Student: A tryptophan in a loop of the target, a DUF3240 domain-containing protein, stands out at the site this nanobody is modelled against.

The target sequence is: MIIITKIKFNVTLGLENSNWDLFCIEKELELDFIPDIEDIIEDNGLHFKIESRKFNILERYVTIYLKDYTLINDTVKKDVLKRMEDSGWYYRDPAAYKLLEL

The starting nanobody is: QVQLVEYGGGSVQAGGYLRLSCVASGSISRILFIGWYRQAPGKERELVASISGLDRTYYADSVKGRFTISRDNAKNTVYLQMNSLKPEDTAVYYCAALVKEGSYSSYWGQGTQVTVSS

This is the structural model for those sequences.
Amino acid sequence: MIIITKIKFNVTLGLENSNWDLFCIEKELELDFIPDIEDIIEDNGLHFKIESRKFNILERYVTIYLKDYTLINDTVKKDVLKRMEDSGWYYRDPAAYKLLEL
Amino acid sequence: QVQLVEYGGGSVQAGGYLRLSCVASGSISRILFIGWYRQAPGKERELVASISGLDRTYYADSVKGRFTISRDNAKNTVYLQMNSLKPEDTAVYYCAALVKEGSYSSYWGQGTQVTVSS
């Protein structure tokens, strides 16, 4: 029996030595395994380390938070974002930050 | 630790305009976004507009086309231009920031009153 898990990866990207240039980018997919903390995710030539996992037991999905990814300059930023967009990553909706209500 | 200070509130007649400013200071390098919230008497606080990295913006349906959020990173300031004001926009407006430094933290300004009279 193969168990399929809904997974949302989340990573915060930022340009090195820059203020206010942080943003979250996400990707949703289904896997027949759940990667663990410290595992390395490779996607379209990029490598991300898993930092933490949040299990939504009612809706049966897992959010996997990847270690913050530092972009060393604008050229690297452009290349990284292109690779992620081509591989189905999308920018987090600013409205999703309703966590600020308190 | 981030400090936020709002400026620009006041009283105007319906159809008027105001520009709010939110000046951020402290450990601002890890701000993910800054948003404007408002709270009218007897109502819950609601997100009005926000701006995040890559200048991505959000507006509540009730203010689309009338309000514009922008930022000036050199001054660490976020603006809310409020045009075509209605009495329903009367509220205390708060600036808030979401910060990620390992975990998430939020910081709030003290609020500024906006009053729109008929």

What surrounds that tryptophan?

Tutor: Target Trp20 nestles among the binder's Ala24, Ile28, Ile31, Ile34, Arg71 and Val78. Numbering runs sequentially along each chain, not by an antibody scheme, and residues are the binder's unless I mark them as the target's. All structures and outcomes here are computed, not measured.

Student: What happens with valine in place of Ile28, tryptophan in place of Arg30, tyrosine in place of Leu32 and glutamate in place of Leu98?

Tutor: Computed binding goes down, so the starting design remains the template, our best so far. In it, Ile28 touches target Asn19 and Trp20, Arg30 forms a salt bridge with target Asp68, Leu32 lies along target Leu22 to Cys24, and Leu98 meets target Tyr97. The variant cannot be placed reliably, leaving the cause open.

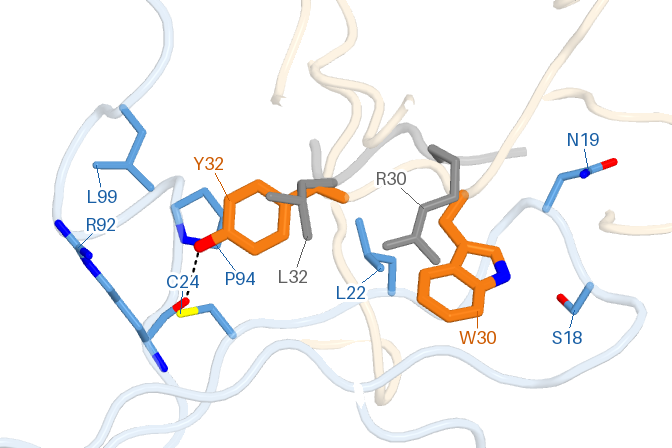
Tryptophan in place of Arg30 and tyrosine in place of Leu32 near target Asn19, Leu22 and Cys24, with old side chains gray, new ones orange and target residues blue. In every panel, a dashed line is a polar contact in that particular model; the text follows the consensus of the predictions, so the two can differ.

Student: And valine in place of Thr57?

Tutor: Computed binding holds level, and the template stays. Either side chain only grazes target Pro94, so the hydroxyl probably matters little.

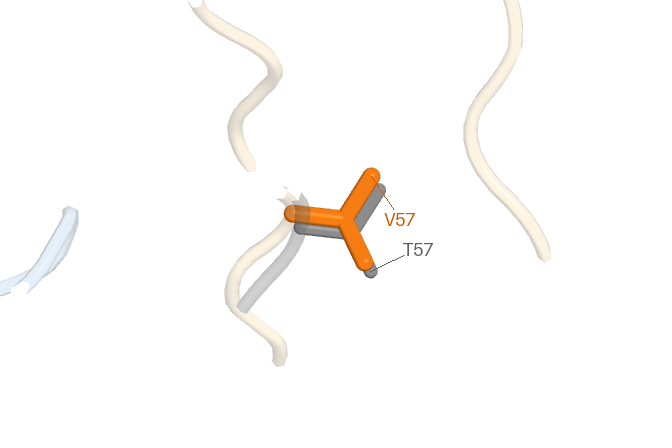
Valine in place of Thr57, with no target residue close enough to draw.

Student: What about histidine in place of Arg30, with isoleucine in place of both Leu32 and Ala96?

Tutor: This is predicted to weaken binding. Histidine, shorter and mostly neutral, may not sustain the salt bridge to target Asp68, while Ala96 has no steady contact to lose. Without a dependable pose, that is only an inference.

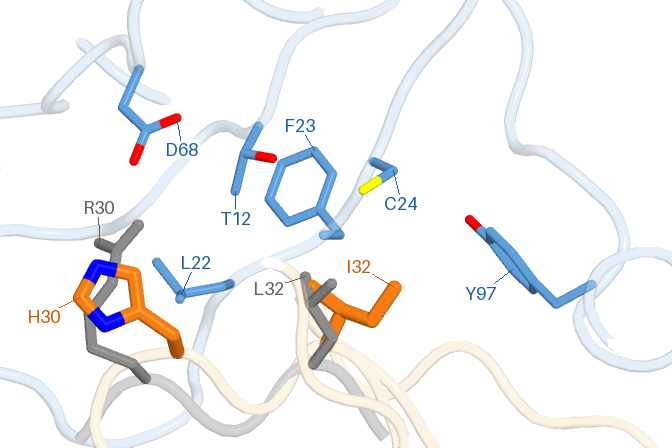
Isoleucine in place of Leu32 and histidine in place of Arg30, near target Leu22, Phe23 and Asp68.

Student: Leucine in place of Arg30, serine in place of Ile34 and asparagine in place of Gly53?

Tutor: Computed binding goes down sharply, and no clear pose emerges. The mutations remove the charge facing target Asp68, shrink a hydrophobic neighbour of target Trp20, and add a side chain where Gly53 hydrogen-bonds to target Leu22, backbone to backbone. Any could contribute.

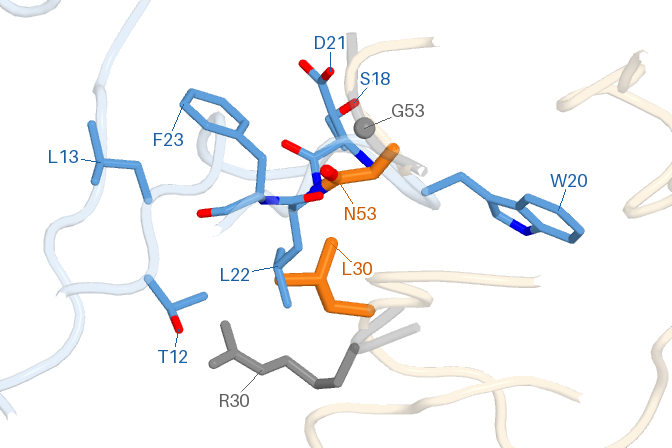
Asparagine in place of Gly53 and leucine in place of Arg30, overlaid on the template's pose near target Trp20, Asp21 and Leu22.

Student: How does glycine in place of Ser106 fare?

Tutor: Predicted binding is about unchanged, so the template keeps serine. Both residues merely brush the target's tail, and new packing of Phe33 and Ala96 against target Leu99 brings no evident benefit.

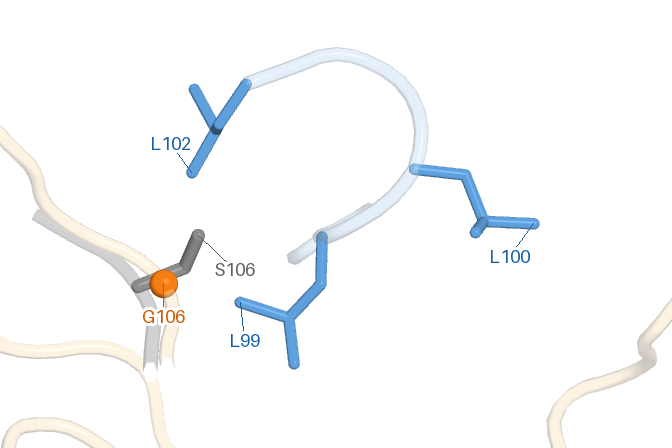
Glycine in place of Ser106, beside target Leu99, Leu100 and Leu102.

Student: And asparagine in place of Leu54?

Tutor: Computed binding goes up, and this becomes the template. The CDR2 leucine rests against target Phe23 and Tyr91. Asparagine keeps the first contact, hydrogen-bonds to target Lys77 and Tyr91, and adds a backbone hydrogen bond with target Asp21. An amide seems to suit this partly polar patch. Leu32 also gains contact with target Tyr97.

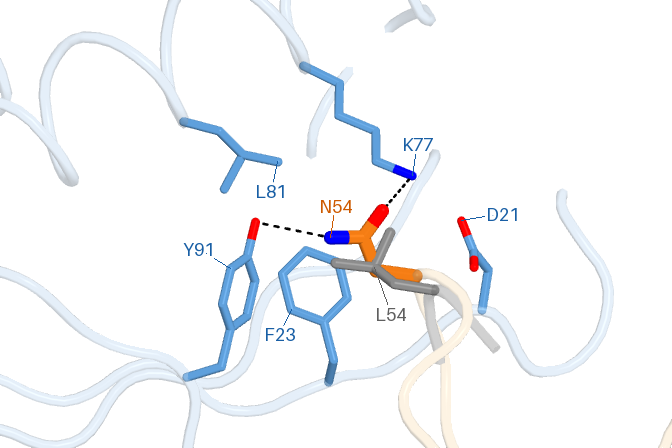
Asparagine in place of Leu54, among target Asp21, Phe23, Lys77 and Tyr91.

Student: What of isoleucine in place of Phe33, alanine in place of Ser52 and glycine in place of Leu98?

Tutor: Together they are predicted to strengthen binding, and all enter the template. Ile33 keeps target Pro94 and Tyr97 and adds target Leu99, while Ala52 reaches target Tyr97 and Gly98 gives up leucine's packing. Backbone atoms of target Asn19 and Pro94 gain hydrogen bonds with Arg30 and Ser50 respectively, and Arg71 pairs with target Asp21, although Asn54 loses its hydrogen bonds. Smaller side chains may let the surfaces settle together, but no single mutation can take the credit.

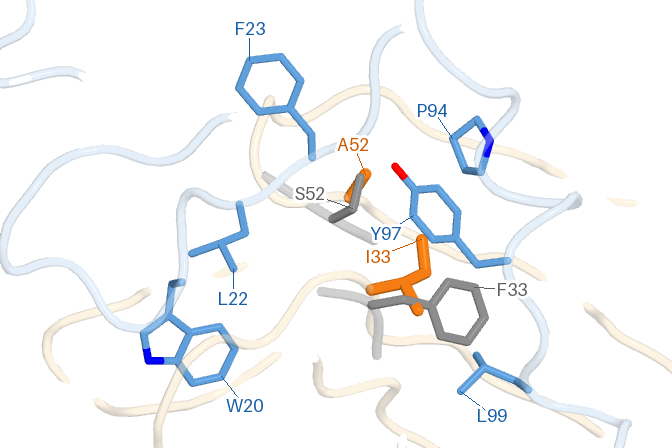
Isoleucine in place of Phe33 and alanine in place of Ser52, near target Pro94, Tyr97 and Leu99.

Student: Glycine in place of both Ser29 and Ile31, aspartate in place of Ser50 and arginine in place of Lys100?

Tutor: Computed binding drops steeply, with no trustworthy pose. Glycine removes Ile31's packing against target Trp20 and may loosen CDR1. The other mutations alter Ser50, which bonds to target Pro94, and Lys100, which engages target Thr12 and Asp68.

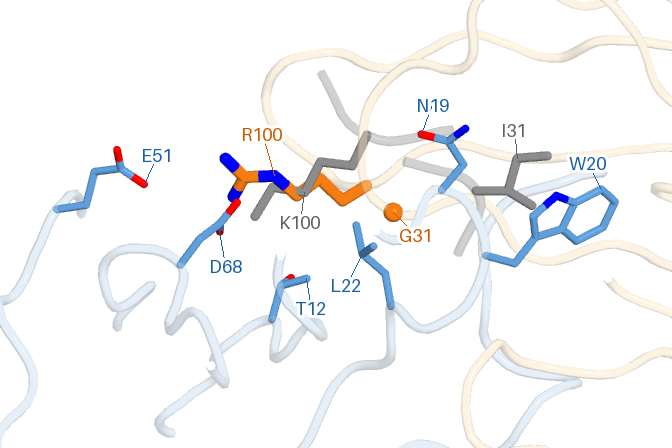
Arginine in place of Lys100 and glycine in place of Ile31, overlaid on the template's pose near target Thr12, Trp20 and Asp68.

Student: What does threonine in place of Lys100 do alone?

Tutor: It is predicted to weaken binding. Lysine offers a hydrogen bond to target Thr12 and a salt bridge to target Asp68, whereas threonine just skims target Leu22, apparently lacking the reach and charge. CDR1 also loses its backbone bonds with target Asn19.

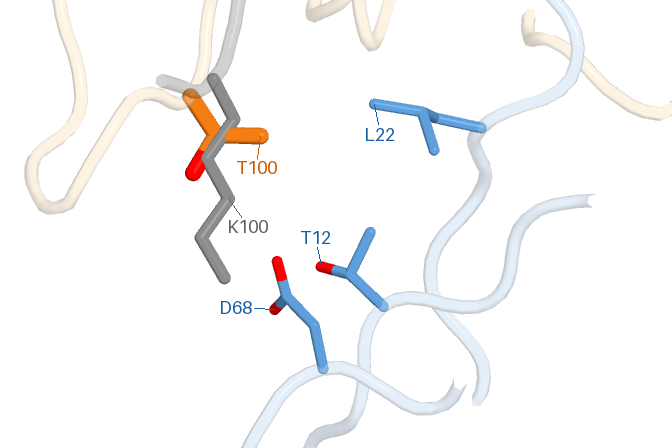
Threonine in place of Lys100, near target Thr12, Leu22 and Asp68.

Student: And aspartate in place of Ser50 alone?

Tutor: Computed binding goes far down. Serine hydrogen-bonds to the backbone of target Pro94. Aspartate cannot donate that bond and probably puts a negative charge near the carbonyl oxygen. CDR1's bonds with target Asn19 vanish too, and new hydrogen bonds elsewhere do not compensate.

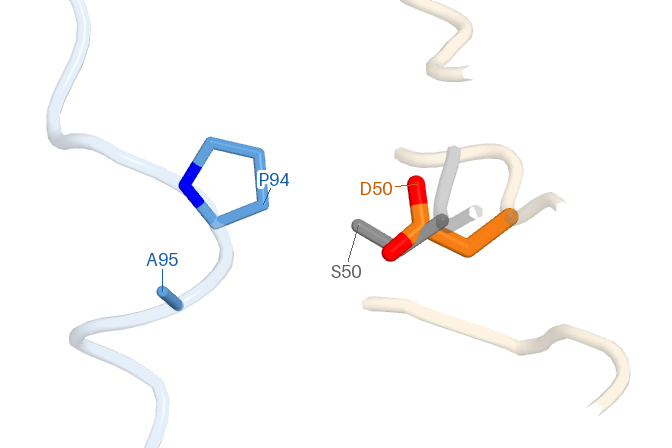
Aspartate in place of Ser50, beside target Pro94 and Ala95.

Student: Suppose arginine stands in place of Ser50, Gly53 and Lys100?

Tutor: That is predicted to weaken binding greatly. Ser50 and Gly53 both sit against target backbone, where arginine plausibly has no room, but there is no reliable pose to confirm crowding.

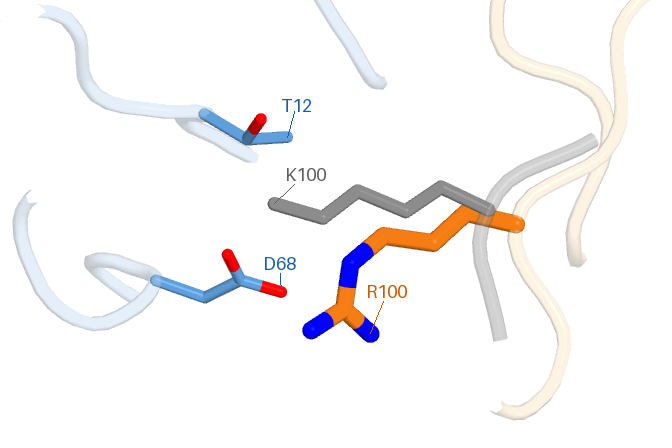
Arginine in place of Lys100, overlaid on the template's pose beside target Thr12 and Asp68.

Student: Lysine in place of Arg30, phenylalanine in place of Leu32 and serine in place of Thr57?

Tutor: Computed binding falls a long way. Lysine keeps the charge yet loses the salt bridge to target Asp68, and Phe32 lacks leucine's contacts with target Phe23 and Cys24. Ile28 and Ile31 lose their bonds to target Asn19, as does Ser50 to target Pro94. Even conservative mutations can together disturb a whole network.

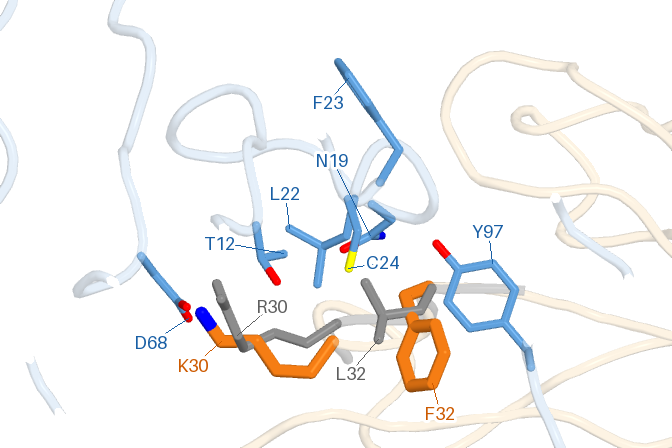
Phenylalanine in place of Leu32 and lysine in place of Arg30, near target Leu22, Phe23, Cys24 and Asp68.

Student: In CDR3, how about asparagine in place of Ser103, isoleucine in place of Tyr104, lysine in place of Ser105 and glycine in place of Ser106?

Tutor: Computed binding scarcely moves, and the template stands. The original residues make little contact. Ile104 gains packing against target Tyr97 while Ala52 loses it, perhaps an even trade.

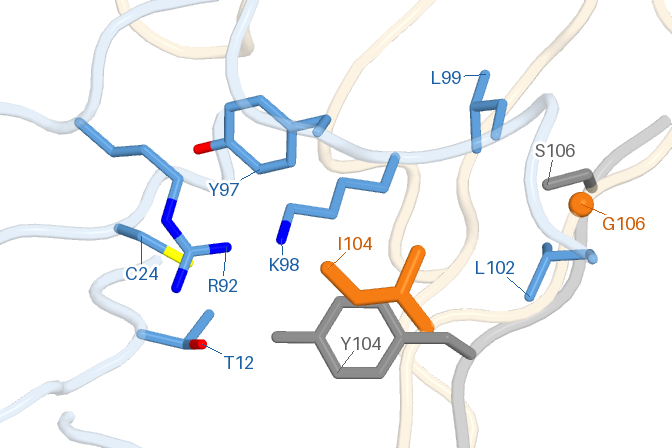
Isoleucine in place of Tyr104 and glycine in place of Ser106, near target Tyr97, Leu99 and Leu102.

Student: Asparagine in place of Ser29, phenylalanine in place of Ile34 and isoleucine in place of Ser106?

Tutor: Predicted binding weakens severely. Phe34 still meets target Trp20, but Ala24 no longer does, and Ile28 and Arg30 lose backbone bonds with target Asn19. The larger ring may crowd the tryptophan's pocket, though it is not tested alone. Ile106's new packing against target Leu99 and Leu100 does not rescue the variant.

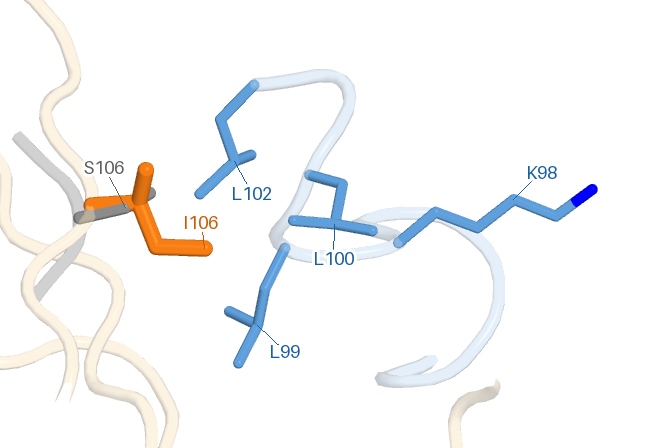
Isoleucine in place of Ser106, near target Lys98, Leu99 and Leu100.

Student: Arginine in place of Ser29, valine in place of Ile31, methionine in place of Leu32 and valine in place of Asn54?

Tutor: Computed binding goes down heavily. In the template, Ile31 lines the pocket for target Trp20, and Leu32 and Asn54 touch target Phe23. The variant's placement is too uncertain for contacts to explain the loss.

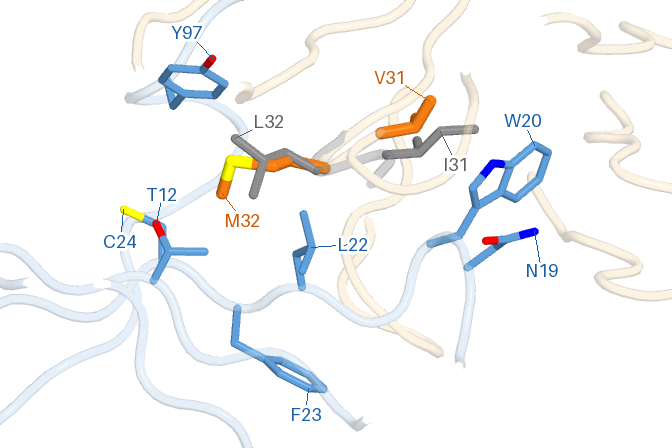
Methionine in place of Leu32 and valine in place of Ile31, near target Trp20, Leu22 and Phe23.

Student: Threonine in place of Leu32, valine in place of Ala97, isoleucine in place of Tyr104 and glycine in place of Ser106?

Tutor: Computed binding goes up, making this the template. Thr32 keeps only target Leu22 of leucine's partners, while Ile104 picks up target Tyr97 and Ile31 gains a backbone bond with target Leu22. Lys100 now packs against target Thr12 instead of hydrogen-bonding, and Val97 and Gly106 only graze target Leu99. Ile104 and Gly106 also appear in a neutral variant, which hints at Thr32 or Val97 without isolating either.

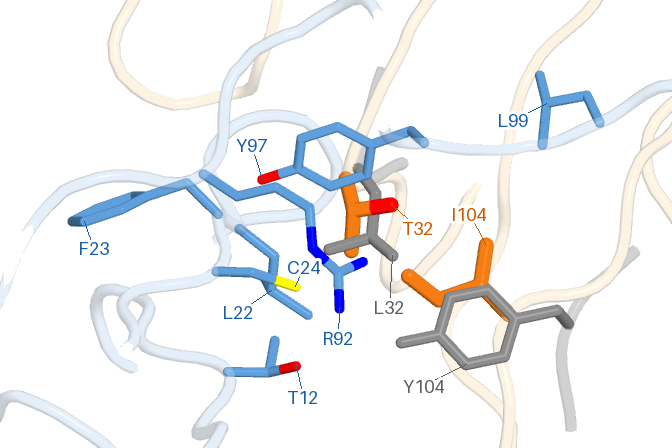
Threonine in place of Leu32 and isoleucine in place of Tyr104, near target Leu22, Cys24 and Tyr97.

Student: What about aspartate in place of Gly53, Asn54 and Tyr58, plus tyrosine in place of Gly98?

Tutor: The set is predicted to weaken binding drastically, and it yields no convincing pose. The clustered negative charges probably suit neither target Leu22 and Phe23 nor target Pro94 and Ala95, where Tyr58 rests. Tyrosine also adds bulk near target Leu99.

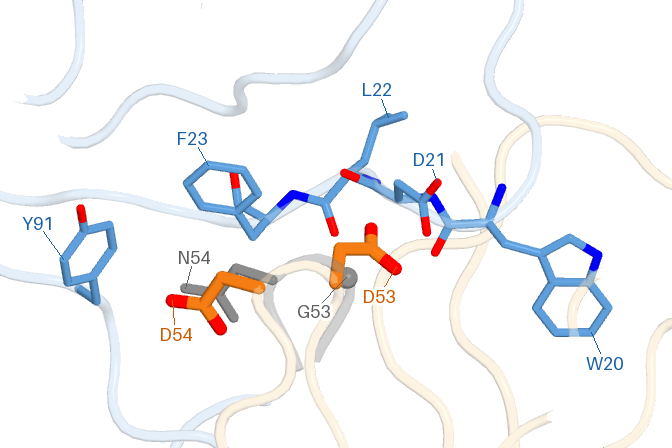
Aspartate in place of Gly53 and Asn54, overlaid on the template's pose near target Asp21, Leu22 and Phe23.

Student: And proline in place of Arg30?

Tutor: Computed binding plunges. Arg30 bonds to the backbone of target Asn19, leans on target Leu22 and pairs with target Asp68. Proline lacks both the charge and a backbone NH, and it constrains the loop. With no settled pose, these causes cannot be separated.

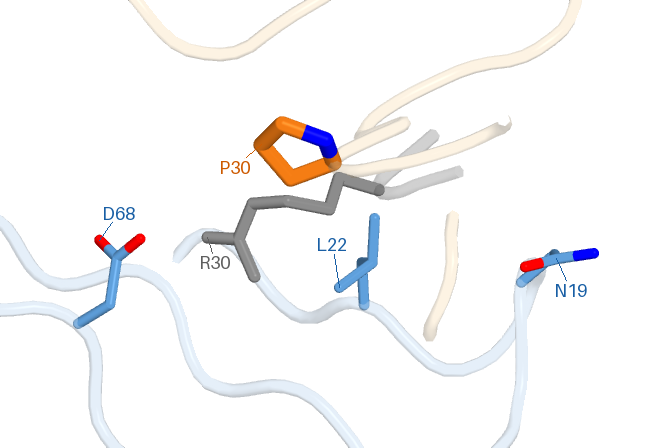
Proline in place of Arg30, near target Asn19, Leu22 and Asp68.

Student: Which design comes out best overall?

Tutor: The one carrying Thr32, Ile33, Ala52, Asn54, Val97, Gly98, Ile104 and Gly106. Its computed binding is far above the start's, and its interface is confidently predicted.

Its sequence is: QVQLVEYGGGSVQAGGYLRLSCVASGSISRITIIGWYRQAPGKERELVASIAGNDRTYYADSVKGRFTISRDNAKNTVYLQMNSLKPEDTAVYYCAVGVKEGSISGYWGQGTQVTVSS

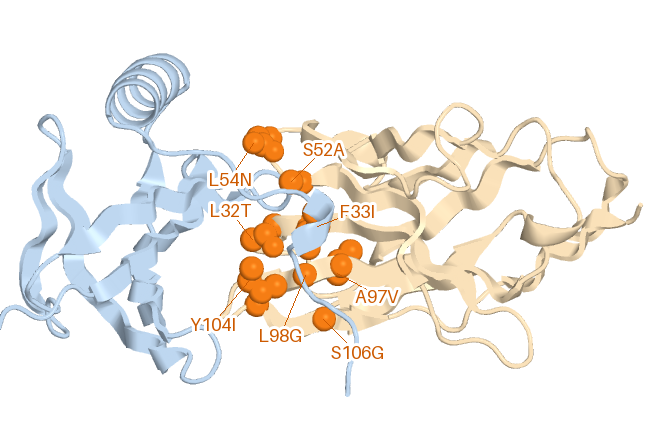
The whole final complex, with the target pale blue, the binder pale orange and side chains that differ from the start as orange spheres.

Student: So what does this target want from a binder?

Tutor: The predictions favor an aliphatic pocket for target Trp20, built from Ala24, Ile28, Ile31 and Ile34 and edged by polar Arg71, Asn73 and Asn76. They favor CDR1 backbone bonds to target Asn19 and Leu22, long positive side chains from Arg30 and Lys100 toward target Asp68, a small hydrogen-bond donor at Ser50, and glycine at position 53. Ile33, Ala52, Tyr58 and Ile104 supply hydrophobic cover for the target stretch from Pro94 to Leu99, and asparagine is preferred to leucine at position 54.

They disfavor proline at 30, aspartate at 50 and threonine at 100. Less certainly, because those mutations come in groups, they argue against reshaping the tryptophan pocket or giving position 53 a side chain.